# Designing an antibody against a Synechocystis DUF2283 protein

The target is a DUF2283 domain-containing protein from Synechocystis: MNNIEYDPEVDSAYFRVADQPGIDSEEITDGIIVDYDQDDNVVAIELLGVQTINPNDFQKLESLIPQSALAQLQEWLPKLAIAISC

The starting antibody Fv, numbered sequentially along each chain: VH: QVQLQESGPGLVKPSETLSLTCTVSGGSISYYLWSWIRQPPGKGLEWIGYITHTRITKYNPSLKSRVTISVDTAKNQFSLNLNSVTAADTAVYYCARAASRFFGFKRLYIFMDVWGQGTPVTVSS VL: DIVMTQSPLSLPVTPGEPASMSCRSSQSLQDDDGFNVLDWYLQKPGQSPQLLIYLASIRASGVSDRFSGSGSGTNFTLKISRVEAEDVGVYYCMQSLELPYTFGPGTKVDIK

Predicted structure:
Amino acid sequence: MNNIEYDPEVDSAYFRVADQPGIDSEEITDGIIVDYDQDDNVVAIELLGVQTINPNDFQKLESLIPQSALAQLQEWLPKLAIAISC
Amino acid sequence: QVQLQESGPGLVKPSETLSLTCTVSGGSISYYLWSWIRQPPGKGLEWIGYITHTRITKYNPSLKSRVTISVDTAKNQFSLNLNSVTAADTAVYYCARAASRFFGFKRLYIFMDVWGQGTPVTVSS
Amino acid sequence: DIVMTQSPLSLPVTPGEPASMSCRSSQSLQDDDGFNVLDWYLQKPGQSPQLLIYLASIRASGVSDRFSGSGSGTNFTLKISRVEAEDVGVYYCMQSLELPYTFGPGTKVDIK
């Protein structure tokens, strides 16, 4: 969990893909923001509304982020949703 | 493109409740934070509070005892109730969308990136 | 509460020339990660405020690169590299480091 931060007050999560700061962003669908560095490399994914996010929307991420990062995010989301419920 | 529009009565009597509604169009209220800000005549801006889509609220402590912010997701609206108003509550009231962004690993940052037109409210007998 | 002050309160400007204004906070606005949690808004005459700069130095989407923000801790500056007539209005700084969020009194920019 060292690459993911979650704020329960706003139900929002930050998933770090790279260490560089983001300077540009794109909301690719409602509640999913991709952050880019100055060279257009993906540096982070921001999830607004983790409890309401549609898992099928992650298909839009497949071409945008490294496969290992996508797999880690997909593994982590169910654990986050369970922890919030408790 | 998200647009916000305030609605409600422009005149409220002292000791009564001020009730305003903000209608969101071009986007979903089920994301982001939704804020109220006011501006007394000829003065600066005062943050009132916000509500999240999970219905968590934060209020300015100076108003906390009198203020309630609520959301109606079916109508894509959020609302402000301010009880026991006085002449000091006369202001233009703005609703705003607060973007929540992470910059780095540990902290969410909040800033108001879309504002309504504002609605003037006068508290008078 | 964090008190925000701005200077000058009134700033007459000439189109084509640079302009600069200051914002000060009663406490450091620097968070644990080194970010300065200060935002700048412009309220043009008869309009609602609009976001210009957030985190002291990041321009909001669609904001002209004539605007730049700088500073850290308790001392912040907004600069306009070449003033245009459409830049007239009141510029507010706001801290969002801790509740309640507080605005400065504004710097009114007007054409000379």

Nothing here is measured; all structures and effects on binding are model predictions.

## Design 1

Q: VH S100 grazes target S12, VH R101 salt-bridges target D35 and E46, and VH F105 lies against target Y14 and R16. What does VH S100→W/R101→Y/F105→V do?

A: It is predicted to be harmful, and no reliable pose emerges. Losing arginine's charge pairs is a plausible cause, though the mutations are not separated.

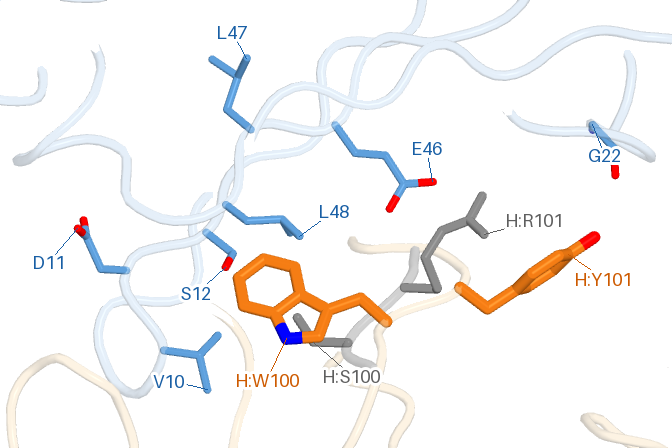
VH R101→Y/S100→W is overlaid on the parent pose near target S12, E46 and L48, with old side chains gray, new ones orange and target residues blue. Throughout, dashed lines are the polar contacts of just the one model drawn; the discussion ignores those that don't recur across predictions.

## Design 2

Q: VH S100 brushes target E46, while VH G104 grazes target Y14 and VH F105 packs against it. How does VH S100→R/G104→I/F105→D fare?

A: The prediction is harmful, with the binding geometry uncertain. Larger residues may crowd the loop, or aspartate may repel target E5.

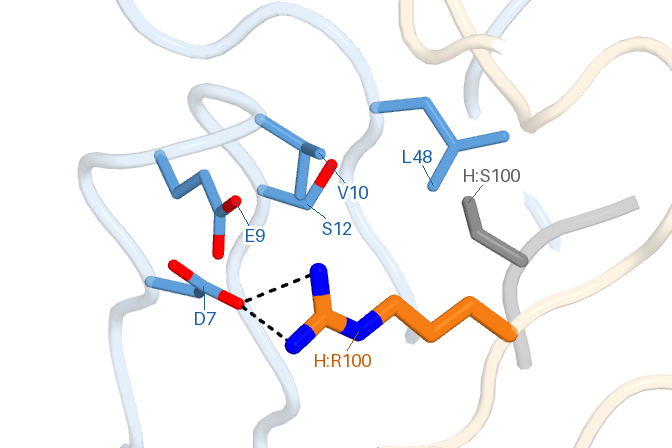
VH S100→R is shown near target D7, E9 and S12.

## Design 3

Q: VH F102 rests on target S12, A13 and Y14, and its backbone hydrogen-bonds to target E46. What follows from VH F102→W?

A: This mutation is predicted to be helpful and enters the parent sequence. Tryptophan keeps those contacts, reaches target E5, Y6 and D7, and hydrogen-bonds to target S12. Its larger ring, with an NH donor, probably spans the strands better.

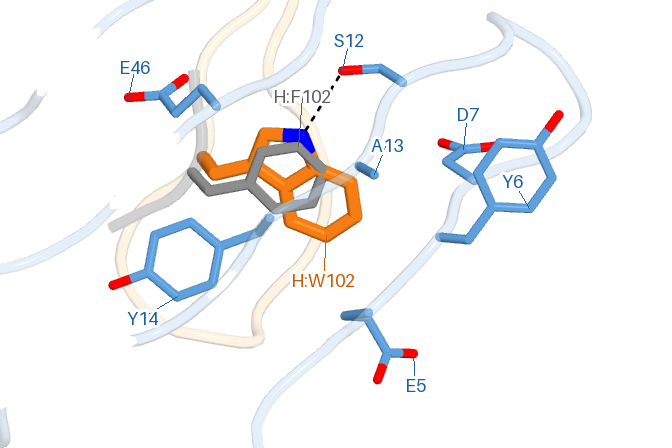
VH F102→W is shown against target E5, D7, S12 and Y14.

## Design 4

Q: VH L33 packs against target V10. What about VH L33→K?

A: Lysine is predicted to be harmful, yielding no dependable pose. A charge probably suits this hydrophobic contact poorly.

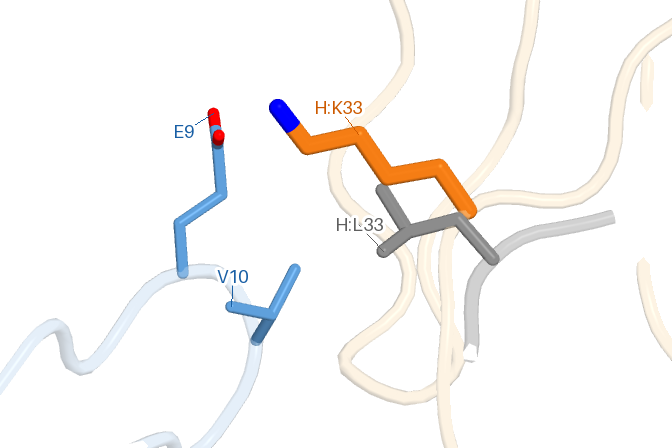
VH L33→K appears beside target E9 and V10.

## Design 5

Q: VH I56 touches target E9, and VH W102 covers the strands around target S12. What does VH I56→W/W102→Y do?

A: The pair is predicted to be very harmful, and the complex cannot be placed confidently. Tyrosine may cover less surface, while tryptophan may overcrowd CDR-H2.

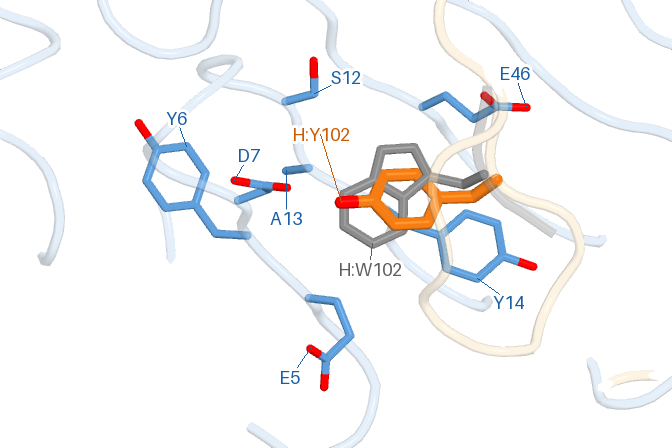
VH W102→Y is shown against target D7, S12 and Y14.

## Design 6

Q: VH H53 hydrogen-bonds to target D11, and VH R101 pairs with target D35 and E46. How does VH H53→L/R101→G fare?

A: It is predicted to be severely harmful, with no trustworthy pose. Neither replacement can make those polar side-chain contacts, and glycine may loosen CDR-H3.

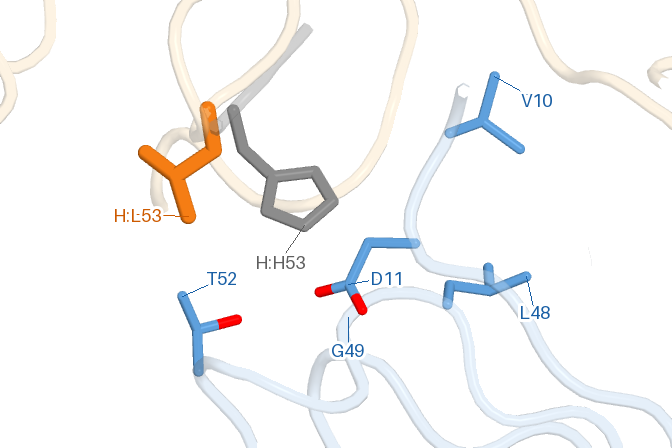
VH H53→L is overlaid on the parent pose near target V10 and D11.

## Design 7

Q: VH Y31 lies on target D30, G31 and G49, VH H53 bonds to target D11, and VH L108 touches target V10. What follows from VH Y31→K/H53→Q/L108→P?

A: Predicted to be helpful together, all three join the parent sequence. Lysine hydrogen-bonds to target G49 and T52, proline meets target D7 and V10, and glutamine gives up the bond to target D11. The gains apparently outweigh that loss.

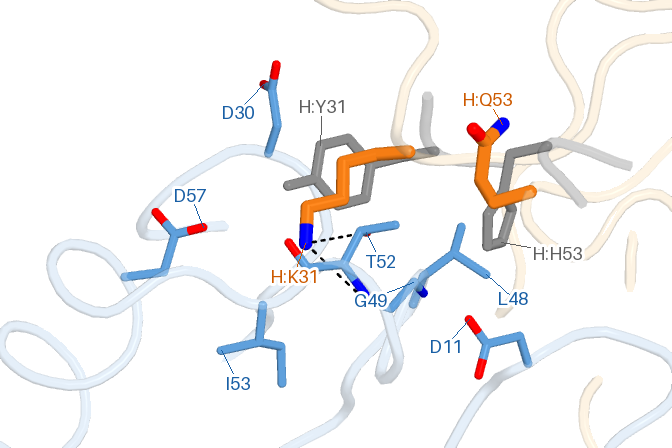
VH Y31→K/H53→Q appears near target D11, D30, G49 and T52.

## Design 8

Q: VH L33 touches target V10, VH R101 pairs with target D35 and E46, and VH W102 bonds to target S12. What about VH L33→M/R101→V/W102→Y?

A: The prediction is very harmful, and the pose is unresolved. Removing the salt bridges while shrinking the neighbouring ring probably undermines CDR-H3's hold.

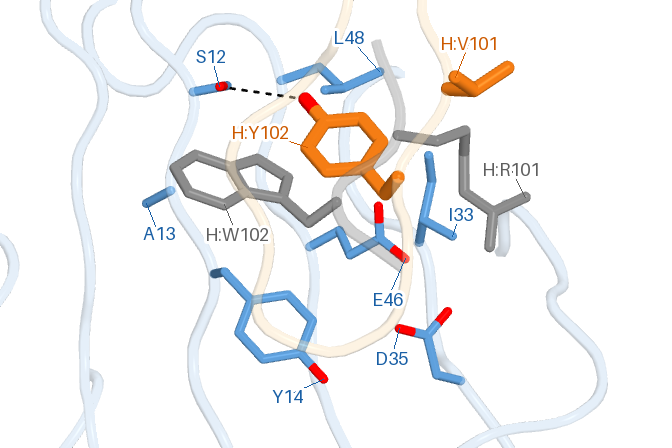
VH R101→V/W102→Y is shown with target Y14, D35 and E46.

## Design 9

Q: VH S28 grazes target D30, VH L33 meets target V10, and VH F103 has no lasting contact. What does VH S28→T/L33→K/F103→I do?

A: This set is predicted to be very harmful and gives no reliable pose. The lysine, unfavorable alone in design 4, probably contributes.

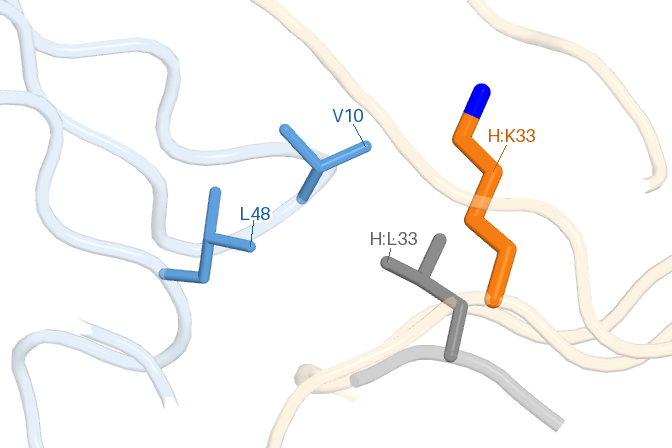
VH L33→K appears near target V10 and L48.

## Design 10

Q: VH K31 bonds to target G49 and T52, VH A98 brushes target L48, and VH R101 pairs with target D35 and E46. How does VH K31→Y/A98→G/R101→W fare?

A: It is predicted to be strongly harmful, leaving the geometry uncertain. Trading two positive side chains for aromatics probably suits this acidic surface badly.

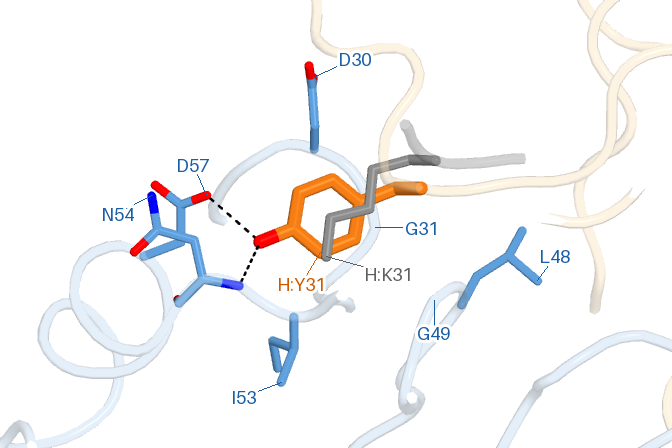
VH K31→Y is shown near target D30, G49 and D57.

## Design 11

Q: VH T54 rests on target D11 and Q51, and VH A99 grazes target L48. What follows from VH T54→V/A99→M?

A: The pair is predicted to be helpful and is carried forward. Valine keeps threonine's partners, and methionine lightly touches target E27, I33 and L48, while VH Y32 leaves target D30. These contacts do not clearly explain the gain.

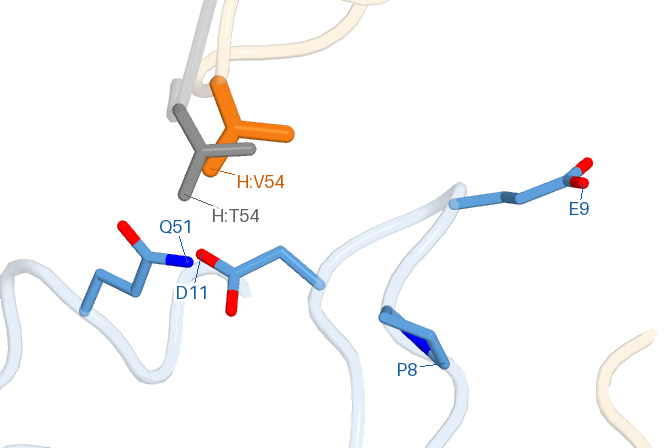
VH T54→V appears beside target D11 and Q51.

## Design 12

Q: VH K31 bonds to target G49 and T52; VH Y50 brushes target V10, and VH I110 packs against it. What about VH K31→R/Y50→S/I110→P?

A: The combination is predicted to be harmful. Arginine gains a salt bridge to target D57, but serine and proline both lose target V10, which may cost more.

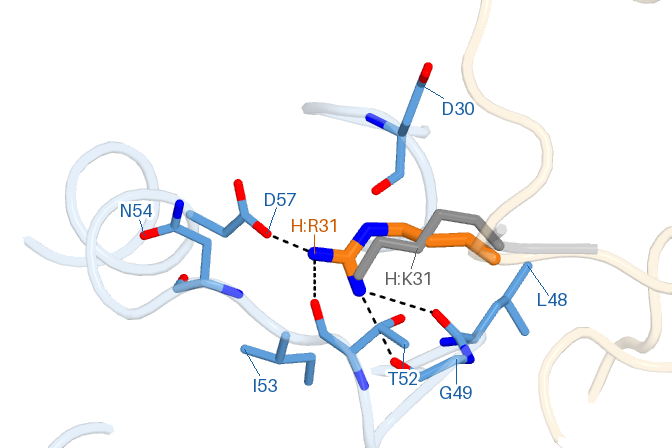
VH K31→R is shown with target D30, T52 and D57.

## Design 13

Q: VL V37, in CDR-L1, makes no stable target contact. What does VL V37→L do?

A: It is predicted to be harmless but no improvement, so the parent sequence stays. Leucine also stays off the target, probably explaining the indifference.

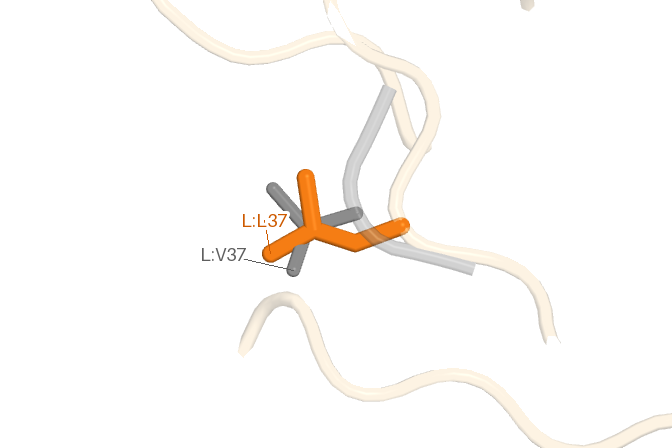
VL V37→L is shown, with no target residue close enough to draw.

## Design 14

Q: VH S28 grazes target D30, VH Q53 bonds to target V10's backbone, and VH F105 covers target N2–E5, Y14 and R16. How does VH S28→W/Q53→Y/F105→L fare?

A: The prediction is harmful. Tryptophan and leucine find no stable partners, and tyrosine trades the hydrogen bond for packing against target T52. Any of these changes could be responsible.

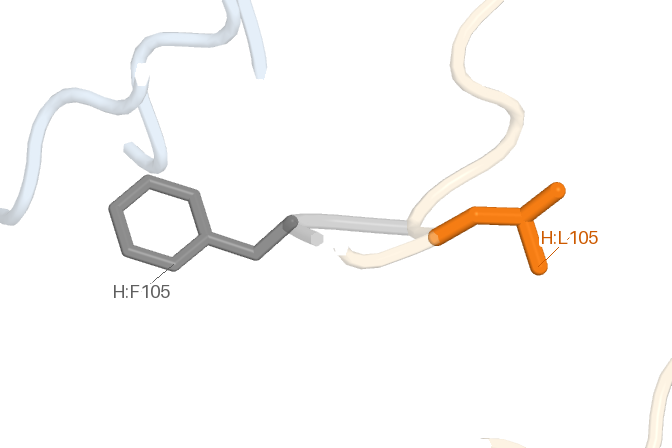
VH F105→L is shown with the parent overlaid on the new pose and no target residue nearby.

## Design 15

Q: VH F105 covers target N2–E5, Y14 and R16, whereas VH A98 and VL F35 lack stable contacts. What follows from VH A98→I/F105→G with VL F35→K?

A: This design is predicted to be helpful and becomes the parent sequence. Glycine only grazes target Y14, and the other two make no lasting contact. Elsewhere, VH K31 gains a salt bridge to target D57 and loses its bond to target G49. The benefit may be indirect, through loop shape.

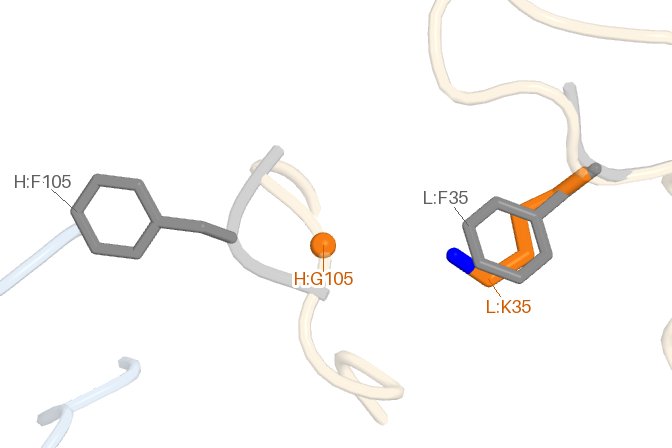
VH F105→G and VL F35→K are shown with the parent overlaid on the new pose and no target residue nearby.

## Design 16

Q: VH S30's backbone bonds to target T52, VH Y32 bonds to target E27, and VH G104 brushes target Y14 and R16. What about VH S30→T/Y32→K/G104→R?

A: It is predicted to be harmful. Lysine salt-bridges target E27 and D30, but threonine loses the backbone bond. Arginine bonds to the backbone of target D19 and Q20 yet approaches target R16, where repulsion may offset the gains.

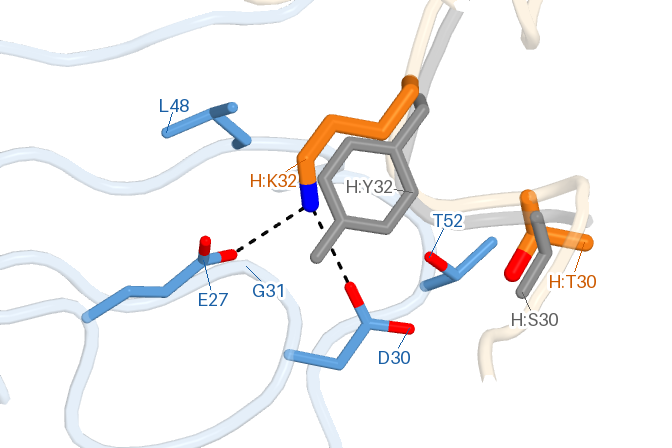
VH S30→T/Y32→K appears near target E27, D30 and T52.

## Design 17

Q: VH G27 grazes target D30, VH S30's backbone bonds to target T52, and VH L33 touches target V10. What does VH G27→A/S30→P/L33→K do?

A: The set is predicted to be harmful. Alanine and lysine keep their predecessors' contacts, but proline loses the backbone bond. Despite new contacts elsewhere, VH K31 and K58 lose their salt bridges to target D57 and E9, suggesting shifted loops.

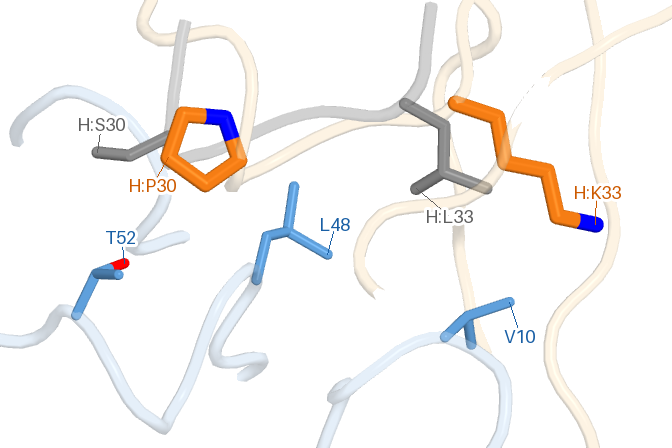
VH S30→P/L33→K is shown near target V10, L48 and T52.

## What this target wants

Design 15 is the best overall, predicted to be far better than the start, with a confidently modelled interface: VH: QVQLQESGPGLVKPSETLSLTCTVSGGSISKYLWSWIRQPPGKGLEWIGYITQVRITKYNPSLKSRVTISVDTAKNQFSLNLNSVTAADTAVYYCARIMSRWFGGKRPYIFMDVWGQGTPVTVSS VL: DIVMTQSPLSLPVTPGEPASMSCRSSQSLQDDDGKNVLDWYLQKPGQSPQLLIYLASIRASGVSDRFSGSGSGTNFTLKISRVEAEDVGVYYCMQSLELPYTFGPGTKVDIK

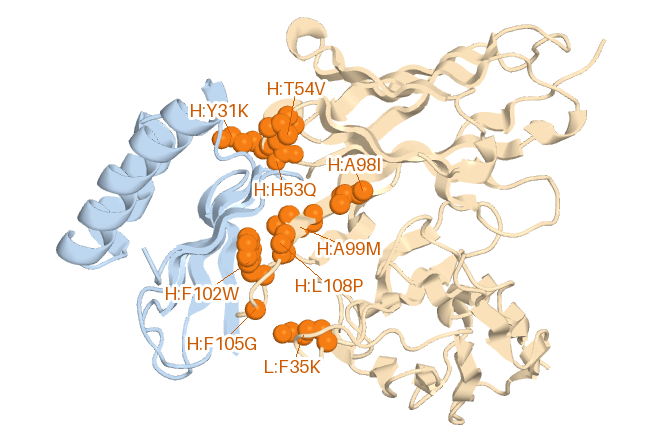
The final complex shows the target in pale blue, the binder in pale orange and side chains changed from the start as orange spheres.

The predictions favor a CDR-H3 anchored by arginine at VH 101, against target D35 and E46, and tryptophan at VH 102, across the strands around target S12. That tryptophan is the only gain traced to a single mutation.

Around this core, they favor nonpolar VH L33 and P108 on target V10, a hydrogen bond from VH Y32 to target E27, and positive VH K31 and K58 facing target D57 and E9. VH V54 and M99 help as a pair, and the ring at VH 105 is dispensable in at least one combination.

They disfavor lysine at VH 33 and every tested combination that replaces VH S30, R101 or W102. Extra salt bridges are not enough to improve predicted binding when packing on target V10 or the backbone bond to target T52 is lost alongside them.